Mutations at a nanobody interface with a bacterial sodium:proton antiporter

A loop phenylalanine, set beside an aspartate and a proline, is the most distinctive residue of this site on a bacterial sodium:proton antiporter. Nothing here is measured at the bench: all structures and effects on binding are model predictions.

Target sequence: MTVAATPVTKRPLLLRAWGFVVFVFHFFRELVLANLDLTILLLSGKYKEIEPGFIEYPVDHLTRRELLILSHCITLTPGSATIEVAPDFSKLVIHVLDMRRKEALIRSIREGLEGPILRWTR

Starting nanobody: QVQLQESGGGLVQPGGSLRLSCAASGSLSSDNPMGWYRQAPGKQRELVAAIDTGGEAYYADSVKGRFTISRDNAKNTVYLQMNSLKPEDTAVYYCTAYDFETAKKYWGQGTQVTVSS

Computed backbone of the complex, before any changes:
């Protein structure tokens, strides 16, 4: 017997509605933190020491809608300039302001954006 | 479940041609980009070519102009025509497919391509 492909399983509506509220909090938290980091960088005068570059973030576990939402959220937060999707949709290639902070950025995206997105899309 | 079956690999002389095929069995959604990766011994796997469901193709710079990717949506089959092969193209070639509705990625078992005089 051939099992038909099905969309990802969704949580009950009430849990997803709460997940959306949590996502909104996390998104604005990430916005605030990113702006504070940028402000500290400017006030410290250390912007000459920044090392721009590219990082890769895996996305081959997201639906098309989730990928679009995540991409827009990353673009709207300061600290990244552009986002490109790999041609096979396996990863995002993110142009970042400062490679010295890449671990913090990846954690911010995974925990502050992707995780909360999945709480209401799933 | 979806399985990817590659065919068409083998041994060829420099300057020769091969055509790889990859057929998907099972239920893929209508939104399923497909592509080819390759991995040479001791090197990391690299994307060679990809094609979305609408037929828009991408090629790595190292193969642009020599390789052509195409797909037959009715058969859920992707093809890679490899022309002007070089010894540097020697690798195991893997077919991939991504299903945007189930959020699942599938890999073929790989087919060996060897370019040697």
């Amino acid at each position: 017997m051939t099992v038909a492909a099905t969309p990802v399983t969704k949580r009950p509506l009430l849990l997803r509605a709460w997940g959306f509220v949590v996502f909104v909090f996390h998104f604005f938290r990430e916005l605030v933190l990113a702006n504070l980091d940028l402000t500290i960088l400017l006030l410290s005068g250390k912007y000459k020491e920044i090392e721009p570059g590219f990082i890769e973030y895996p996305v081959d576990h997201l639906t098309r809608r989730e990928l679009l939402i995540l991409s827009h959220c990353i673009t709207l937060t300061p600290g990244s300039a552009t986002i490109e999707v790999a041609p096979d949709f396996s990863k995002l290639v993110i142009h970042v302001l400062d490679m010295r902070r890449k671990e913090a950025l990846i954690r911010s995206i995974r925990e502050g954006l992707e995780g909360p997105i999945l709480r209401w899309t799933r | 479940q979806v399985q990817l079956q590659e065919s068409g690999g083998g041994l060829v002389q420099p300057g020769g041609s091969l055509r790889l095929s990859c057929a998907a069995s099972g239920s893929l959604s209508s939104d399923n980009p497909m592509g080819w990766y390759r991995q040479a011994p001791g090197k990391q796997r690299e994307l060679v070519a990809a094609i979305d469901t609408g037929g828009e193709a991408y090629y790595a710079d190292s193969v642009k102009g020599r390789f052509t990717i195409s797909r037959d949506n009715a058969k859920n089959t992707v093809y890679l025509q490899m022309n002007s092969l070089k010894p540097e193209d020697t690798a195991v070639y893997y077919c991939t497919a991504y299903d945007f509705e189930t959020a699942k990625k599938y890999w073929g078992q790989g087919t060996q391509v060897t370019v040697s005089s």

Numbering is sequential along each chain and follows no antibody scheme. In the starting design, binder Pro33 and Phe100 rest against target Phe89, while binder Tyr37, Leu47, Ala50 and Tyr58 cover target Pro87 and Asp88. Salt bridges join binder Asp31 to target Arg64 and binder Lys105 to target Asp88. Each variant is made from, and compared with, the best nanobody so far, called the template.

Mutating Tyr98 to Arg and Glu101 to Asp, both in CDR3, is predicted to boost binding. The tyrosine lies against target Asp60 and hydrogen-bonds to the backbone of target Leu62. Arginine keeps these contacts, forms a salt bridge with Asp60 and also reaches the target backbone at Val59 and Phe89. Its charged, donor-rich tip appears well suited to an acidic loop with available carbonyls. Asp101 turns a glancing contact into a backbone hydrogen bond with target Val8, and new salt bridges link binder Asp52 to target Arg64 and binder Lys105 to target Asp60. The two mutations enter the template together.

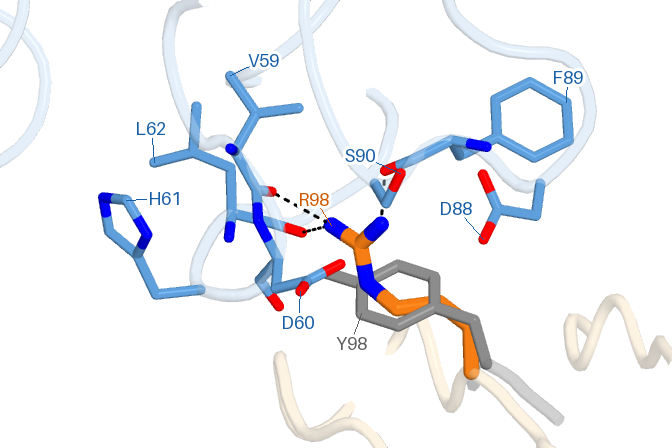
Tyr98 to Arg, with the old side chain in gray, the new one in orange and target residues including Asp60, Leu62 and Phe89 in blue. These views use one predicted model apiece and draw its polar contacts as dashes; the description keeps to bonds found in a majority of the models.

With Asp52 to Lys in CDR2 and Thr102 to Pro in CDR3, the variant ranks far lower. No reliable placement emerges, so only the old contacts offer clues. Lysine puts a positive charge where Asp52 pairs with target Arg64, and proline may distort the loop where Thr102 meets target Ala5 and Thr6.

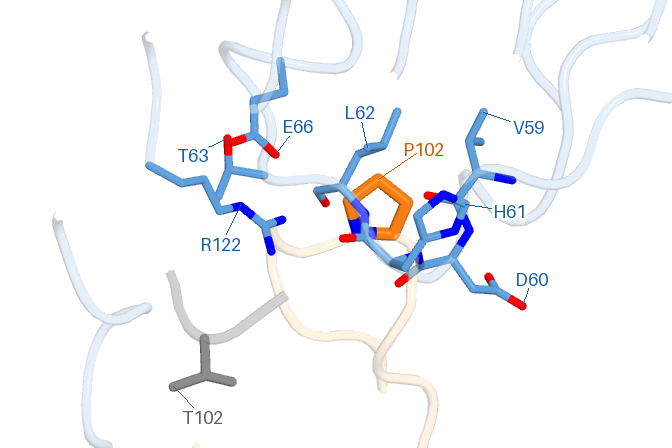
Thr102 to Pro, laid onto the template's pose, with target His61, Leu62 and Thr63.

Pro33 to Ile in CDR1, together with Arg98 to Lys, leaves predicted binding about the same. Isoleucine touches target Asp88 as well as Phe89. Lysine retains most of arginine's hydrogen bonds but loses the one to Phe89 and the salt bridge with target Asp60, while binder Asp52 lets go of target Arg64. A long cationic donor may thus be adequate at position 98, unless isoleucine is masking a cost. The template is unchanged.

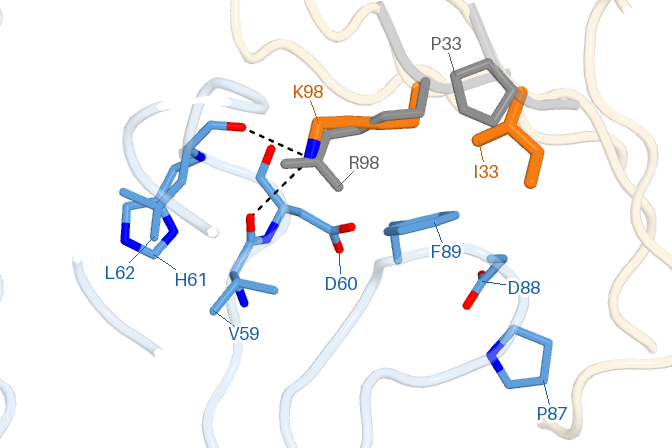
Arg98 to Lys and Pro33 to Ile, with target Asp60, Leu62, Asp88 and Phe89.

The combination of Asp31 to Asn in CDR1, Arg98 to Leu and Asp101 to Glu is computed to be strongly unfavorable. The nanobody has no dependable pose. Asparagine removes the charge facing target Arg64, and a leucine side chain can supply none of arginine's hydrogen bonds. Glutamate may also give up the backbone bond to target Val8, and these effects cannot be separated.

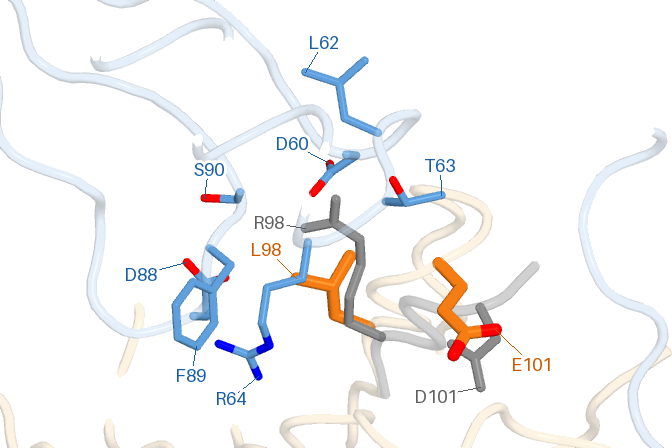
Arg98 to Leu and Asp101 to Glu, laid onto the template's pose, with target Asp60, Arg64 and Phe89.

Ser29 to Gly, Asp52 to Phe and Phe100 to Gln give a much poorer predicted binder, whose position on the target is uncertain. Ser29, in CDR1, has no steady contact to lose, but Asp52 pairs with target Arg64, and Phe100 in CDR3 nestles among target Thr63, Arg64, Leu67 and Phe89. Polar glutamine is plausibly a poor substitute in that partly hydrophobic niche.

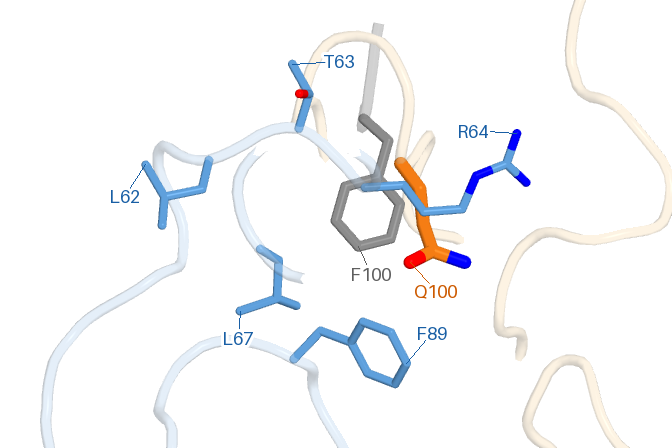
Phe100 to Gln, with target Thr63, Arg64, Leu67 and Phe89.

When Tyr58 to Trp in CDR2 is combined with Arg98 to Ser and Asp101 to Ser, the modelled interface deteriorates sharply, leaving no trustworthy pose. Serine is probably too short to reach the target loop that arginine holds. The larger ring beside target Pro87 and the change next to target Val8 may also contribute.

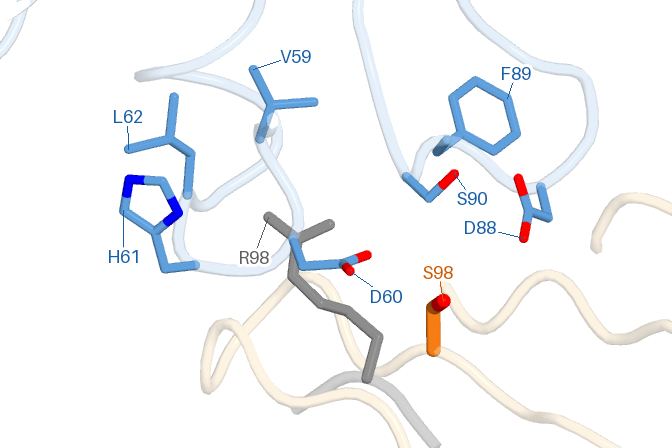
Arg98 to Ser, with target Val59, Asp60, Leu62 and Phe89.

A variant carrying Pro33 to Leu and Thr102 to Ala ranks higher. Position 33 shifts its contact from target Phe89 to Asp88, and alanine only grazes the N-terminal stretch of the target where threonine rests. Binder Ser27 and Ala103 gain contacts with target Ala5 and Thr63, respectively, while some framework packing and the salt bridge from binder Asp52 disappear. This mixed exchange does not clearly explain the gain. Both mutations are carried forward.

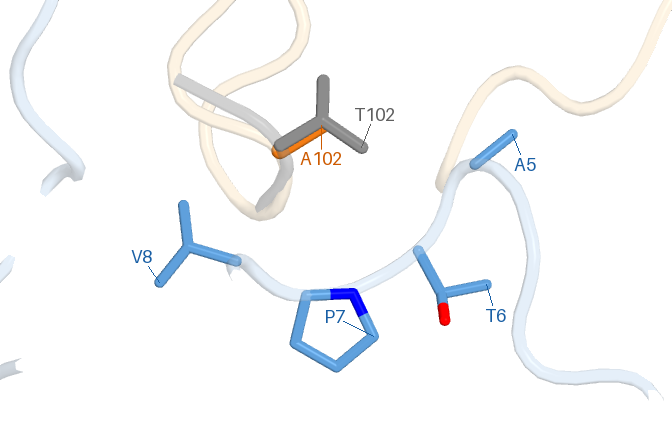
Thr102 to Ala, with target Ala5, Thr6, Pro7 and Val8.

With Glu56 to Ser, Phe100 to Leu and Lys105 to Arg, the modelled interface improves. Leucine keeps the ring's contacts with target Arg64 and Phe89, and its backbone now hydrogen-bonds to that of Arg64. Arg105 in CDR3 preserves lysine's salt bridges to target Asp60 and Asp88 and adds a hydrogen bond to the Asp88 backbone, as its broader guanidinium group might allow. Position 56 in CDR2 makes no lasting contact before or after. Binder Leu33 moves onto target Phe89, and binder Tyr37 settles back against Asp88. All three mutations join the template, with their separate shares unknown.

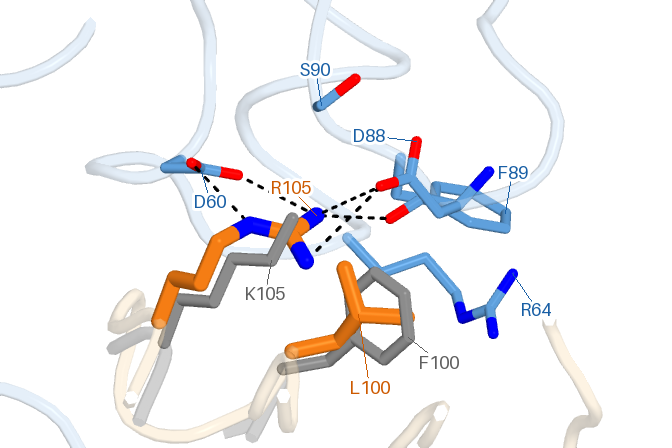
Lys105 to Arg and Phe100 to Leu, with target Asp60, Arg64, Asp88 and Phe89.

Changing Asp31 to Tyr and Asp101 to Leu is predicted to diminish binding. The nanobody adopts another pose, in which Tyr31 meets target Leu97 instead of pairing with target Arg64. Leu101 loses the aspartate's light contact with target Pro7, Val8 and Thr63. Replacing both charges with larger, more hydrophobic groups may favor a competing orientation.

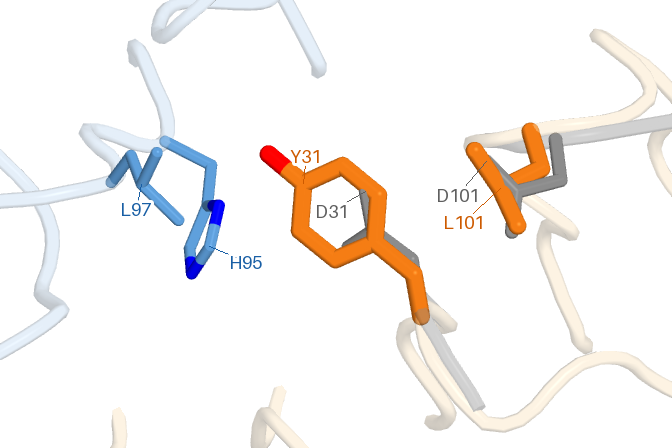
Asp31 to Tyr and Asp101 to Leu, with the template laid onto the variant's pose near target His95 and Leu97.

Tyr58 to Thr with Leu100 to Ile yields a poorer predicted binder. Threonine still touches target Pro87 and isoleucine still touches target Arg64 and Phe89, but the backbone hydrogen bond to Arg64 is gone. Branching close to the main chain may hinder that bond, and threonine probably covers the proline less well than an aromatic ring does.

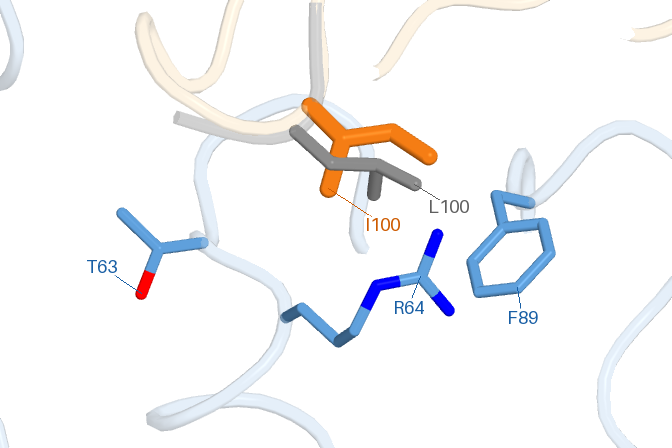
Leu100 to Ile, with target Thr63, Arg64 and Phe89.

Pairing Tyr58 to Ser with Ala103 to Glu in CDR3 is computed to be highly unfavorable. Serine stays in contact with target Pro87, though it offers little surface. Glutamate keeps target His61 and gains a salt bridge with target Arg122, but gives up alanine's fit against target Leu62 and Thr63. Hydrogen bonds from binder Arg98 to target Phe89 and from binder Lys104 to target Asp60 also vanish, suggesting that the new charge pair comes with a displaced CDR3.

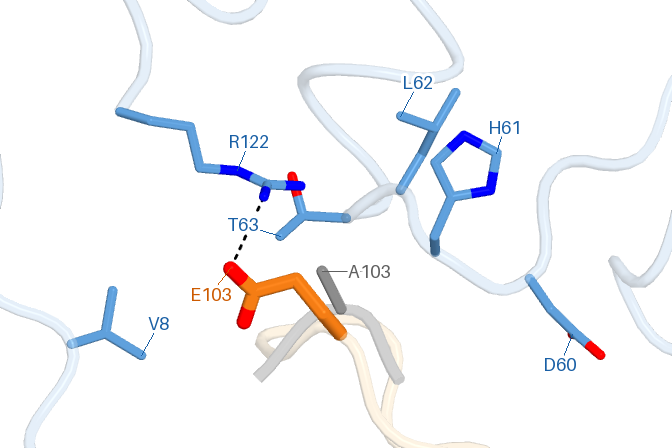
Ala103 to Glu, with target His61, Leu62, Thr63 and Arg122.

Leu28 to Arg and Ser29 to Phe, both in CDR1, are computed to be roughly neutral and are not retained. The original residues only brush target Ala5, and their replacements make no persistent contact. The salt bridge between binder Asp31 and target Arg64 is lost without evident cost, so it may be dispensable.

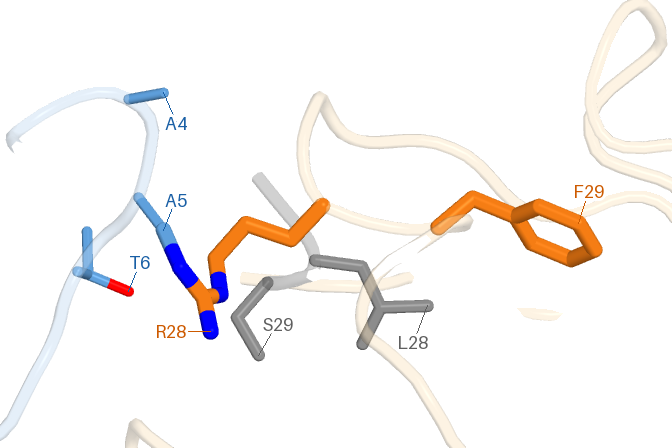
Leu28 to Arg and Ser29 to Phe, with target Ala4, Ala5 and Thr6.

Introducing Asp31 to Glu and Asp99 to Trp produces a variant that ranks far lower. The pose changes, and neither new residue engages the target. Glutamate keeps the charge of Asp31 but not its pairing with target Arg64. Asp99 in CDR3 hardly reaches target Ala5, so a bulky tryptophan there may act by reshaping the loop, though the contacts do not establish this.

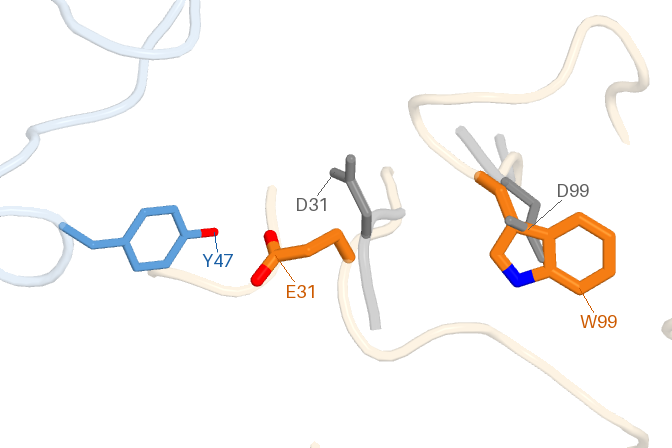
Asp31 to Glu and Asp99 to Trp, with the template laid onto the variant's pose near target Tyr47.

On mutation of Leu100 to Phe and Ala103 to Asp, the modelled interface deteriorates. Phenylalanine retains leucine's contacts, including the backbone bond to target Arg64, which therefore does not require leucine. Aspartate trades alanine's packing against target His61, Leu62 and Thr63 for a salt bridge with target Arg122, and binder Arg98 loses its hydrogen bond to the backbone of target Asp60. As with glutamate, an acid at position 103 seems to cost more than it brings, although neither is tested alone.

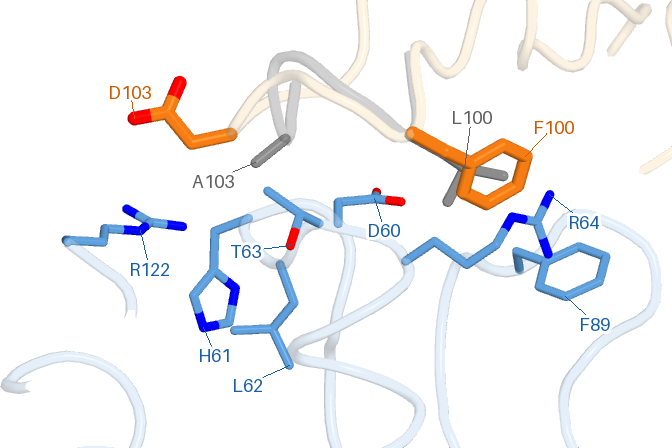
Ala103 to Asp and Leu100 to Phe, with target His61, Arg64, Phe89 and Arg122.

Together, Leu28 to Phe, Ser29 to Trp and Arg105 to Phe are predicted to diminish binding greatly. The nanobody sits differently, with none of the new side chains in steady contact. Phenylalanine cannot bridge target Asp60 and Asp88 as arginine does. That loss is the likeliest cause, since binder positions 28 and 29 lie at the periphery and tolerate other large residues.

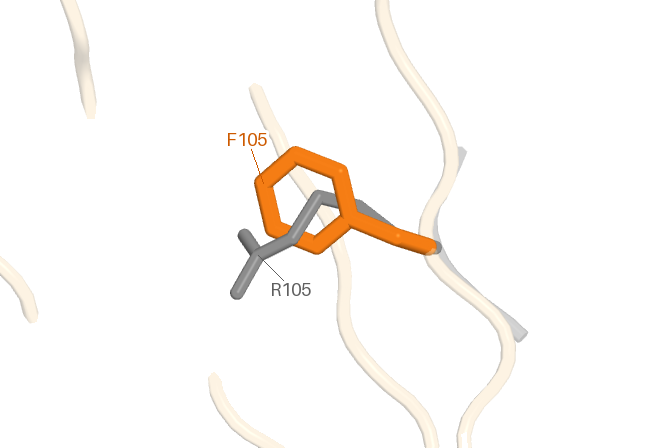
Arg105 to Phe, with the template laid onto the variant's pose and no target residue near enough to draw.

The variant with Ser29 to Asn, Arg98 to Gly and Lys104 to Arg ranks lower. In its altered pose, all three positions lack stable contact with the target. Glycine removes the side chain that ties the target's Asp60 loop to Phe89, and the backbone bond from binder position 104 to Asp60 is lost too. The missing Arg98 is a plausible cause, as the other substitutions are chemically milder.

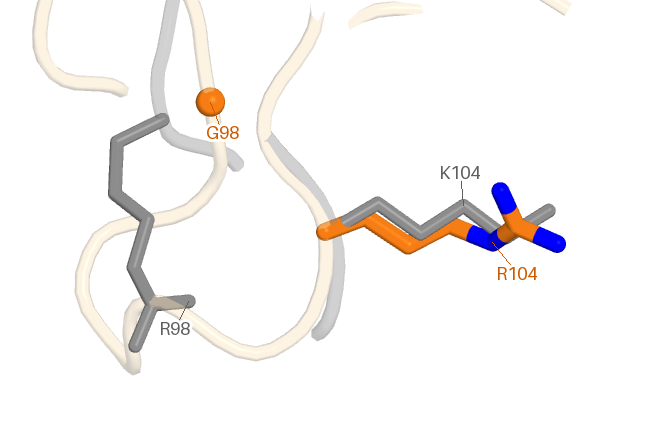
Arg98 to Gly and Lys104 to Arg, with the template laid onto the variant's pose and no target residue within drawing range.

Arg98 to Tyr with Ala103 to Val makes a poorer predicted binder. The pose shifts so that tyrosine lies against target Ile83 instead of Asp60, and valine keeps none of alanine's contacts. Tyrosine is compatible with the original site in the starting design, so the move may reflect crowding at position 103 as well as the loss of arginine's polar bonds.

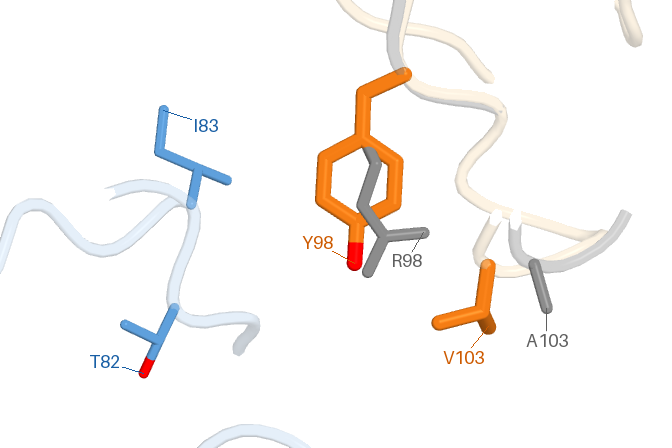
Arg98 to Tyr and Ala103 to Val, with the template laid onto the variant's pose near target Thr82 and Ile83.

The best design overall is the template carrying Pro33 to Leu, Glu56 to Ser, Tyr98 to Arg, Phe100 to Leu, Glu101 to Asp, Thr102 to Ala and Lys105 to Arg. It ranks far higher than the starting nanobody, and its interface is predicted with moderate confidence.

Final nanobody: QVQLQESGGGLVQPGGSLRLSCAASGSLSSDNLMGWYRQAPGKQRELVAAIDTGGSAYYADSVKGRFTISRDNAKNTVYLQMNSLKPEDTAVYYCTARDLDAAKRYWGQGTQVTVSS

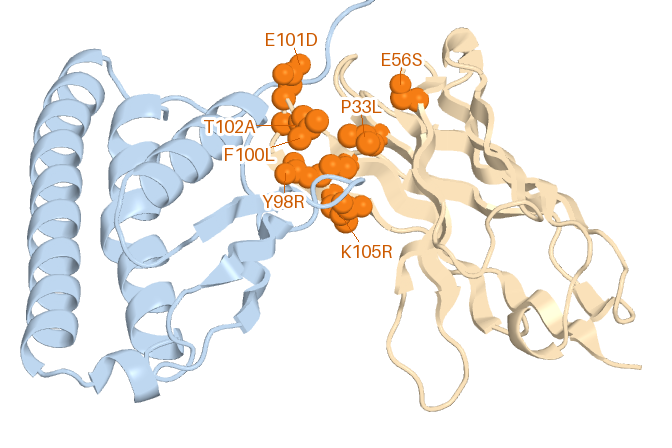
The whole final complex, with the target in pale blue, the binder in pale orange and side chains that differ from the start as orange spheres.

The predictions favor a binder whose CDR3 brings positive charge and hydrogen-bond donors to target Asp60, Asp88 and the surrounding backbone. Arginine fills this role at binder positions 98 and 105, with lysine a plausible alternative. They also favor a hydrophobic residue at position 100, leucine or possibly phenylalanine, against target Arg64 and Phe89. A small alanine at position 103 fits against target His61 to Thr63 and may help the backbone of binder Lys104 reach target Asp60. Around this core, the favored design places Leu33 on target Phe89, Tyr37 and Leu47 on target Asp88, and Tyr58 on target Pro87. Binder positions 28 and 29 appear more permissive.

Because every variant combines mutations, the cautions for single positions are inferences. The predictions disfavor uncharged residues at binder positions 98 and 105, acidic or larger ones at 103, glutamine or isoleucine at 100, and replacement of Tyr58. They also give little reward for outlying salt bridges to target Arg64 or Arg122, and favor keeping the close packing and backbone hydrogen bonds of CDR3 intact.